Researcher: The target is an ABM domain-containing protein from Pseudomonadota, possibly just one domain of it: MTAPITVIAQIKLAKGKTEKDLLTASDAFEVGFASKQPGILRRELVRKPDGTYLDVVKFRSANDMDVVIEKEKTSEICHAFFSVMDMTDEEFEVCQSLKTYE

The starting binder is a nanobody, numbered sequentially rather than by an antibody scheme: QWQLVESGGGLVQAGGSLRLSCTASGFTVSTKIVGWYRQTAGNEREWVAFIFIGGTTKYADSVKGRFTISRDNAKNTVYLQMNSLKPEDTAVYYCATNRGLRWSPGREMDYWGQGTPVTVSS

Structure prediction before any mutation:
Amino acid sequence: MTAPITVIAQIKLAKGKTEKDLLTASDAFEVGFASKQPGILRRELVRKPDGTYLDVVKFRSANDMDVVIEKEKTSEICHAFFSVMDMTDEEFEVCQSLKTYE
Amino acid sequence: QWQLVESGGGLVQAGGSLRLSCTASGFTVSTKIVGWYRQTAGNEREWVAFIFIGGTTKYADSVKGRFTISRDNAKNTVYLQMNSLKPEDTAVYYCATNRGLRWSPGREMDYWGQGTPVTVSS
Repeated sequence: MTAPITVIAQIKLAKGKTEKDLLTASDAFEVGFASKQPGILRRELVRKPDGTYLDVVKFRSANDMDVVIEKEKTSEICHAFFSVMDMTDEEFEVCQSLKTYE
Repeated sequence: QWQLVESGGGLVQAGGSLRLSCTASGFTVSTKIVGWYRQTAGNEREWVAFIFIGGTTKYADSVKGRFTISRDNAKNTVYLQMNSLKPEDTAVYYCATNRGLRWSPGREMDYWGQGTPVTVSS
């Protein structure tokens, strides 16, 4: 069974980085990597009231997410995106995507 | 609090088989990368096998074709089926996981079980 999933990943800015840095890096990541992945169906980057961020990503399936994560290992564009984040205590949730409305 | 509990270790003759179990509490194994490591006396822990969130598996070269990692989500358990065992497979086996989505061979895992000893006699 291959059902869509939604991953909600918390993003904390790396020391010395700003929201502008995050948005610039996110744009480059979308153009150079994410938009080219058939397994990534949707991304939404949001700011929480406490000033931290969530990257809400819908994947075509959990297996497609595994494929994307493997490709990230050798992507300089992905590494540049990750460099604006504090990755030491990653927090994320993997959810089944029930319905998406546009 | 996350916990991992290994079981299934023991003494087996070369060429034999064992199935190790790693039961998790505090988190769901299907939402994390879970792996098996092993350690011999006086050496660093060596990764053995991983199962990724989508079910993709990876193996160390030394165990490919002999070991199989799998999971049973209903029992919140990850298994390591070890076939064609060799004396050099003798080690304490640990299961481990991270909070993050990503893993590389040089990254230390965040959470570890207590270990289950495996002895393969010739």

Where does it sit?

Modeller: On a largely acidic site. The binder's CDR2 loop meets a target helix carrying M65, D66 and E70, CDR3 reaches the target's E72, F82, E90 and F92, and CDR1 touches its V94. All structures and binding effects here are computed estimates, untested by experiment.

Researcher: Binder I53 rests on target M65 and F92, G100 grazes E90 and F92, and R102 contacts F82 and forms salt bridges with E72 and E90. What's I53->T + G100->H + R102->N likely to do to binding?

Modeller: Likely diminish it, so the start remains the working design. No reliable pose emerges. Threonine may weaken hydrophobic packing, but the three edits can't be separated.

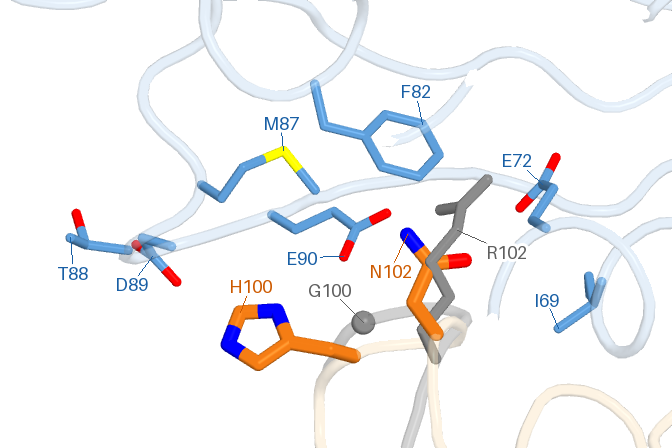
R102->N and G100->H near target E72, F82 and E90, with old side chains gray, new ones orange and target residues blue. Dashes in these pictures mark polar contacts in a single prediction; the discussion ignores those that don't recur across predictions.

Researcher: Binder G54 hydrogen-bonds through its backbone to target D66, and G100 skims E90 and F92. Does G54->Y + G100->Y leave binding intact?

Modeller: No, it's predicted to impair binding. The pose is uncertain; possibly one of these glycine sites lacks room for a ring.

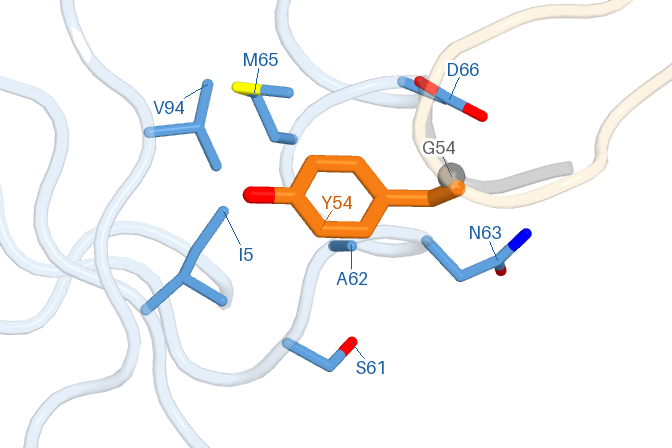
G54->Y, overlaid on the earlier pose, near target A62, M65 and D66.

Researcher: Binder K58 pairs with target E70, close to the like-charged K73. Binder L101 lies against target F92, its backbone bonding to E90. Before I order K58->H + L101->T, does it hurt binding?

Modeller: Yes, predicted binding suffers. Without a dependable pose, losing a salt bridge or leucine's packing is only a possible cause.

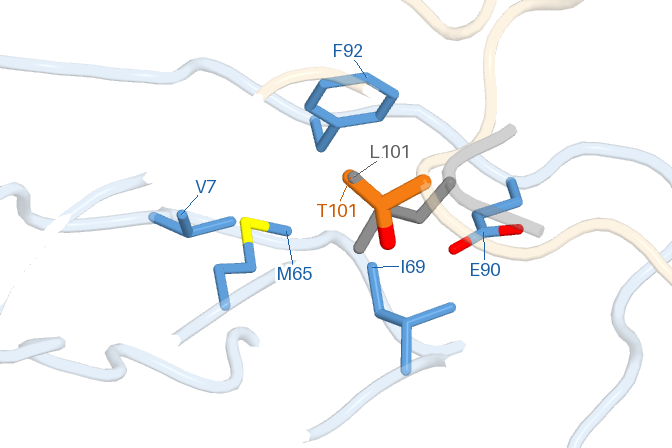
L101->T near target I69, E90 and F92.

Researcher: Binder R102 bridges to target E72 and E90 and touches F82. Is R102->Y expected to be affinity-enhancing or affinity-reducing?

Modeller: Expected to be neither, and it isn't kept. Tyrosine lies against target F82 and M87, with a backbone bond to E90. Binder I33 and F52 gain contact with target I69, and binder K32 bonds to the target's F92 backbone. These gains may offset the lost salt bridges.

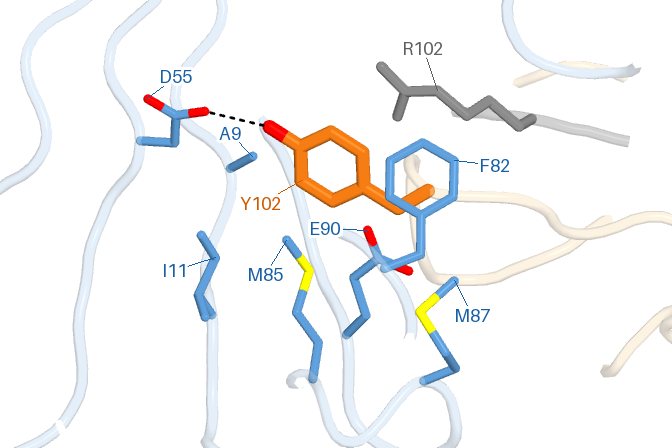
R102->Y near target F82, M87 and E90, with the old binder overlaid on the new pose.

Researcher: The backbones of binder G54 and G55 bond to target D66, while L101 engages E90 and F92. Does G54->Y + G55->K + L101->V make the binder stick better?

Modeller: No, modelled binding is worse, with no settled pose. Glycine permits unusual backbone angles, which the loop may need to hold target D66.

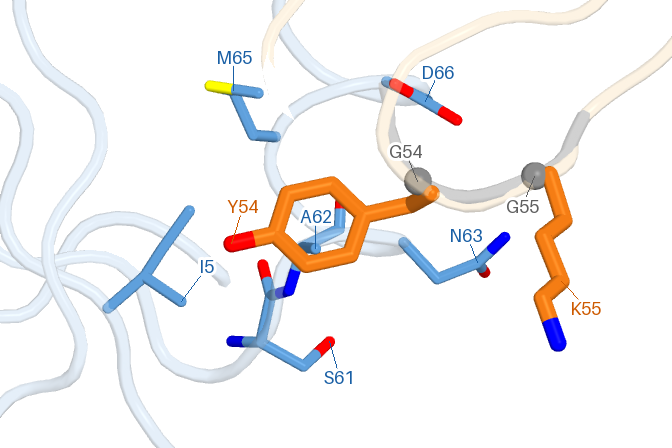
G54->Y and G55->K, overlaid on the earlier pose, near target A62, N63 and D66.

Researcher: Binder K32 brushes target F92, and L101 contacts both F92 and E90. Is K32->N + L101->G expected to increase affinity?

Modeller: No; a decrease is expected. The variant can't be placed reliably. Removing leucine plausibly uncovers target F92, though K32->N may contribute.

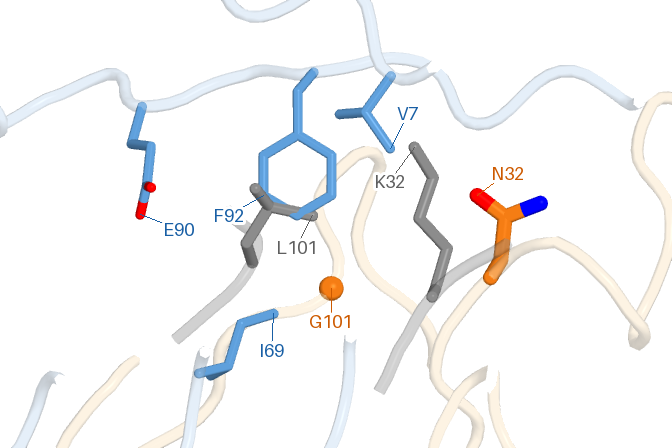
L101->G and K32->N near target I69, E90 and F92.

Researcher: Binder R99 lightly touches target E90, E91 and F92, and binder E108 has no consistent partner. What's R99->K + E108->N likely to do to binding?

Modeller: Likely enhance it, and both edits enter the working design. K99 only grazes target D89, E90 and F92, and N108 makes no lasting contact, so contacts don't explain the gain. Shedding a negative charge may suit this acidic site.

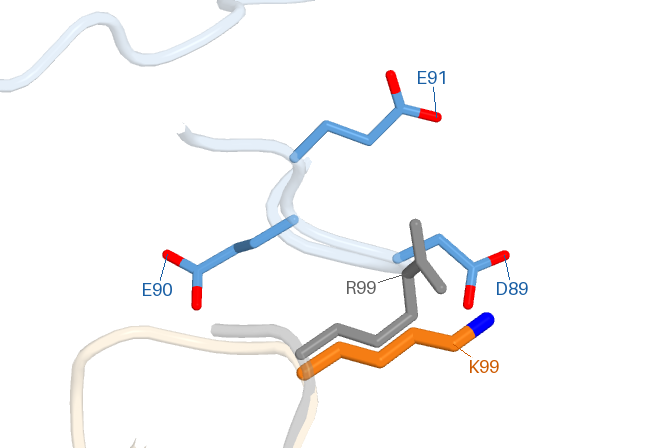
R99->K beside target D89, E90 and E91.

Researcher: Besides those light K99 contacts, binder G54 bonds to target D66, and R102 engages I69, E72, F82 and E90. Does G54->K + K99->F + R102->H leave binding intact?

Modeller: No, predicted binding is severely impaired. No trustworthy pose remains to show why; disturbing CDR2 and CDR3 together may compound the cost.

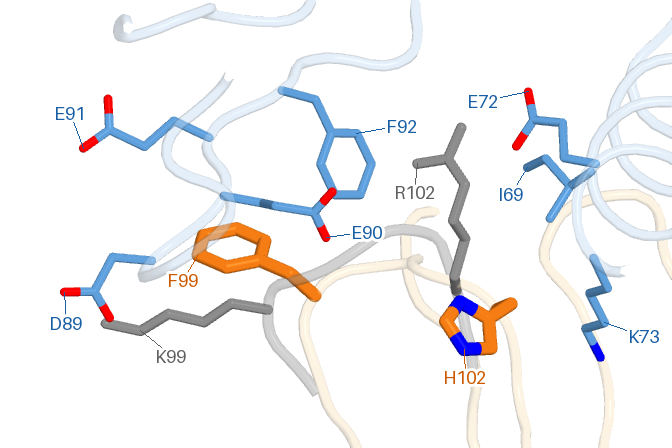
R102->H and K99->F, overlaid on the earlier pose, near target E72, E90 and F92.

Researcher: Binder K58 still pairs with target E70 near K73. Before K58->H alone goes on the order sheet, does it hurt binding?

Modeller: Yes, binding is expected to suffer, and the pose is unresolved. Histidine is shorter and mostly uncharged, so this working design may depend on the salt bridge.

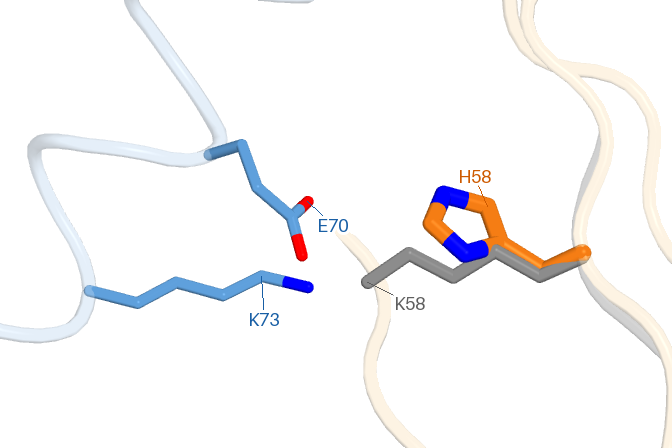
K58->H beside target E70 and K73.

Researcher: Binder T31 sits against target V94, and F52 just reaches D66. Is T31->I + F52->D expected to enhance or reduce affinity?

Modeller: Expected to reduce it greatly. There is no convincing pose, but an aspartate near target D66 could repel it. The part played by T31->I is unknown.

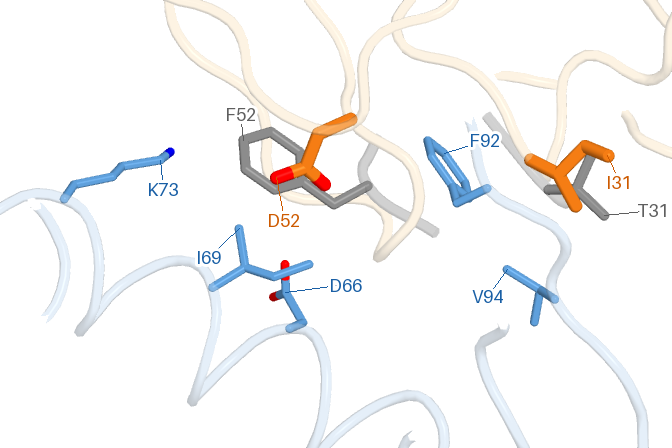
T31->I and F52->D with target D66, I69 and V94.

Researcher: Given binder F52's marginal contact with target D66, does F52->L make the binder stick better?

Modeller: Yes, predicted binding improves, and L52 joins the working design. It nestles against target D66, binder W103 gains contact with target K73, and binder K58 no longer sits near that positive charge. The smaller side chain may let the loops seat better.

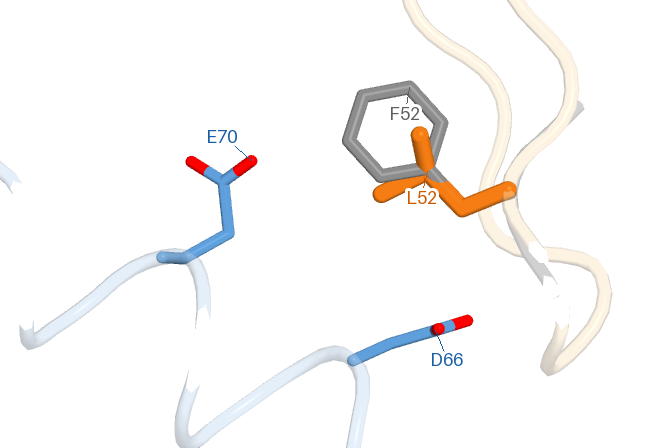
F52->L beside target D66 and E70.

Researcher: Binder S104 has no stable target contact. Is S104->F expected to increase affinity?

Modeller: No; a decrease is expected. The ring finds no steady partner either. Binder G100 gains a backbone bond with target E90, but W103 loses its backbone bond to K73. In this version of the loop, phenylalanine may shift its neighbors without burying itself.

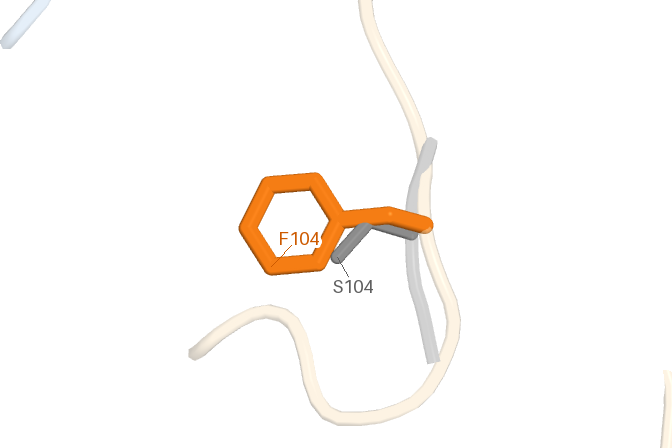
S104->F, with no target residue close enough to be drawn.

Researcher: Binder L52 presses on target D66, and K58 pairs with E70. What's L52->F + K58->N likely to do to binding?

Modeller: Likely diminish it sharply. The pose is unreliable, but undoing the helpful leucine while removing the charge facing target E70 probably combines two losses.

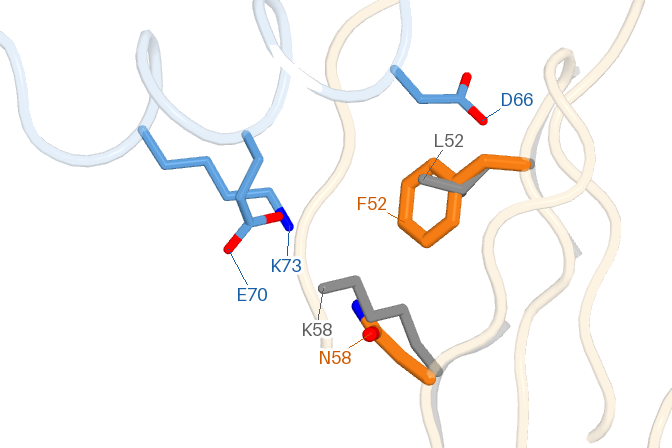
L52->F and K58->N near target D66, E70 and K73.

Researcher: Binder T31 touches target V94, T56 grips D66 through backbone and side-chain hydrogen bonds, and G100 skims E90 and F92. Does T31->M + T56->D + G100->R leave binding intact?

Modeller: No, modelled binding falls steeply. M31 keeps target V94, R100 meets E90, and L101 gains I69. However, D56 retains only the backbone bond and packing, and puts a negative charge beside target D66. Trading a hydrogen bond for repulsion is the likeliest cause, though it isn't isolated.

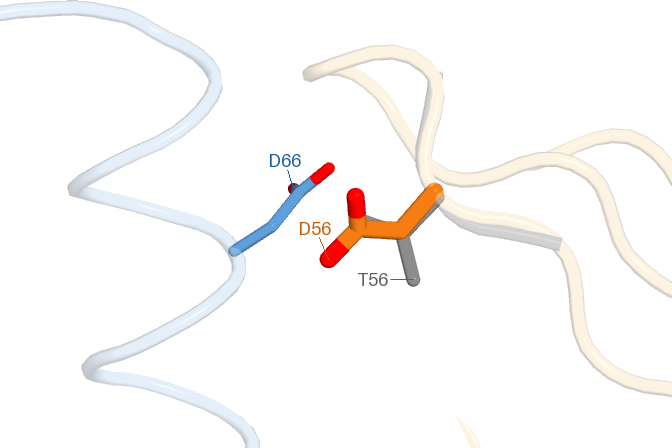
T56->D beside target D66.

Researcher: Binder L52 contacts target D66, G100 grazes E90 and F92, and R107 has no regular partner. Before I order L52->V + G100->A + R107->L, does it hurt binding?

Modeller: No, it's predicted to be essentially neutral, so the working design stands. All three positions keep their contact patterns, suggesting that modest changes fit at 52 and 100. Binder R102 loses its salt bridge to target E90 with no evident net cost.

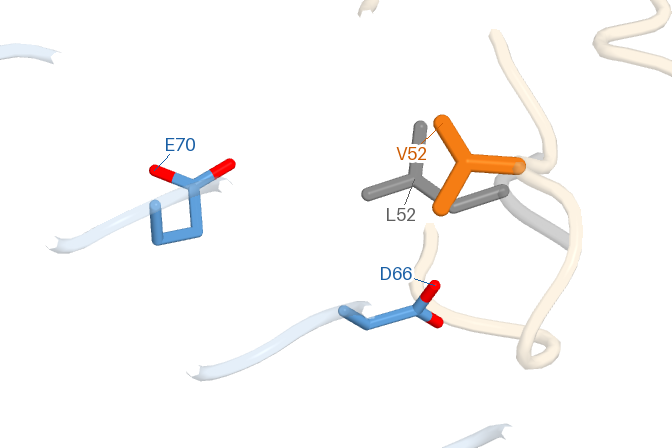
L52->V beside target D66 and E70.

Researcher: Binder N98, S104 and P105 all lack persistent target contacts. Is N98->L + S104->F + P105->S expected to be affinity-enhancing or affinity-reducing?

Modeller: Expected to be enhancing, and all three carry forward. F104 now lies against target I69, E72 and K73, while L98 and S105 remain unengaged. Binder K99 gains a salt bridge to target D89 and R107 bonds to the M87 backbone, although W103 loses its backbone bond to K73. Since S104->F alone is unfavorable, its companions probably help position the ring, perhaps by removing proline's rigidity.

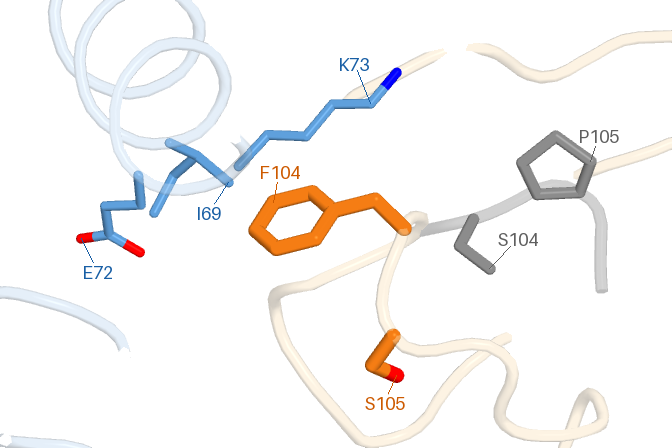
S104->F and P105->S near target I69, E72 and K73.

Researcher: Binder R102 has salt bridges to target E72 and E90 and rests on F82. Does R102->P make the binder stick better?

Modeller: Yes, computed binding improves, and the edit is kept. Proline itself makes no sustained contact. Elsewhere, binder L52 and K58 gain packing against target E70, and I53 adds a backbone bond to D66. Binder K99 loses its bridge to target D89, W103 its packing on E70, and F104 its packing on I69. Proline may shape CDR3 so that CDR2 seats more closely.

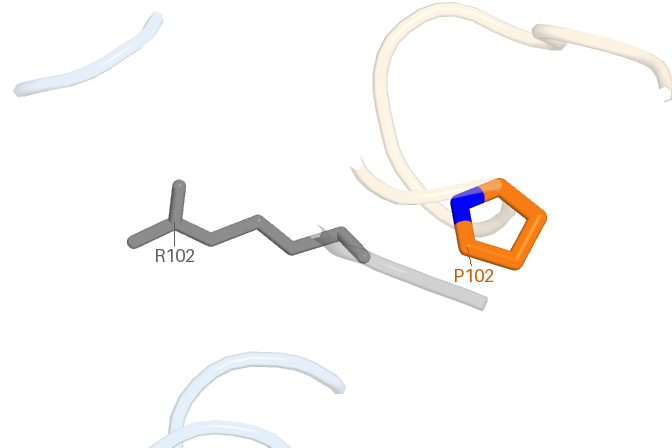
R102->P, with the old binder overlaid on the new pose and no target residue near enough to draw.

Researcher: Binder T28 has no steady partner, T31 touches target V94, and K58 packs and forms a salt bridge with E70. Is T28->A + T31->L + K58->H expected to increase affinity?

Modeller: Yes, an increase is expected, and all three are adopted. L31 covers target V94, and H58 packs against and hydrogen-bonds to E70. Binder L52 trades target E70 for I69, L101 adds packing on F82 and E90, and K32 and I53 lose contacts with F92. Histidine's earlier penalty may disappear in this altered interface, or the other edits may outweigh it.

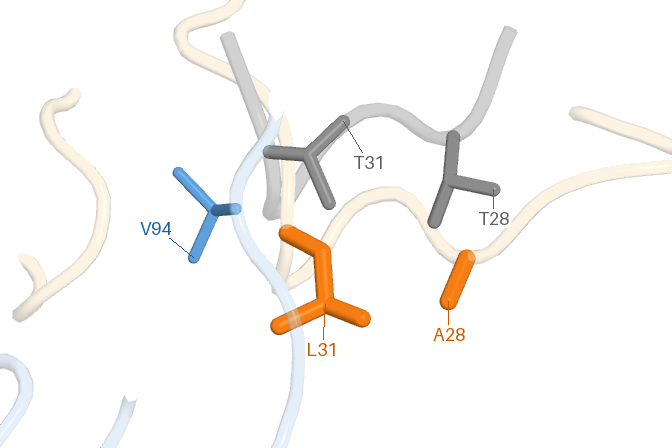
T31->L and T28->A with target V94.

Researcher: Which design is best overall?

Modeller: That variant, predicted to bind far better than the start, with a confidently modelled interface: QWQLVESGGGLVQAGGSLRLSCTASGFAVSLKIVGWYRQTAGNEREWVAFILIGGTTHYADSVKGRFTISRDNAKNTVYLQMNSLKPEDTAVYYCATLKGLPWFSGRNMDYWGQGTPVTVSS

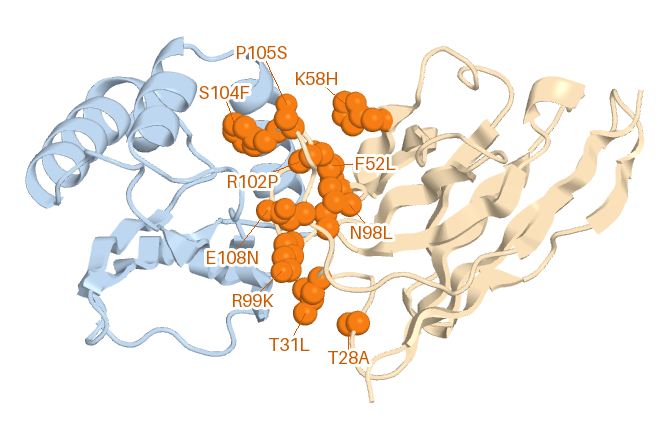
The final complex, with the target pale blue, the binder pale orange and side chains that differ from the start as orange spheres.

Researcher: What does this target want from a binder?

Modeller: The predictions favor a CDR2 that surrounds target D66 with hydrogen bonds, from the backbones of binder I53, G54, G55 and T56 and from the threonine hydroxyl. Beside it, they favor an aliphatic residue at 52 and a partner for target E70 at 58, lysine or histidine depending on context.

Hydrophobic packing supplies much of the rest. Binder L31 and I53 cover target V94, L101 meets I69, F82 and F92, W103 lies on I69 and K73, and F104 ends up on F82 and M87. Binder K99 adds a backbone bond to target F92. Loop shape appears to matter too: proline at 102 outperforms a salt-bridging arginine, and F104 is favored only alongside L98 and S105.

The predictions discourage acidic side chains near target D66, bulky replacements for binder G54 and G55, and shrinking binder L101, although each of those warnings rests on variants with several edits.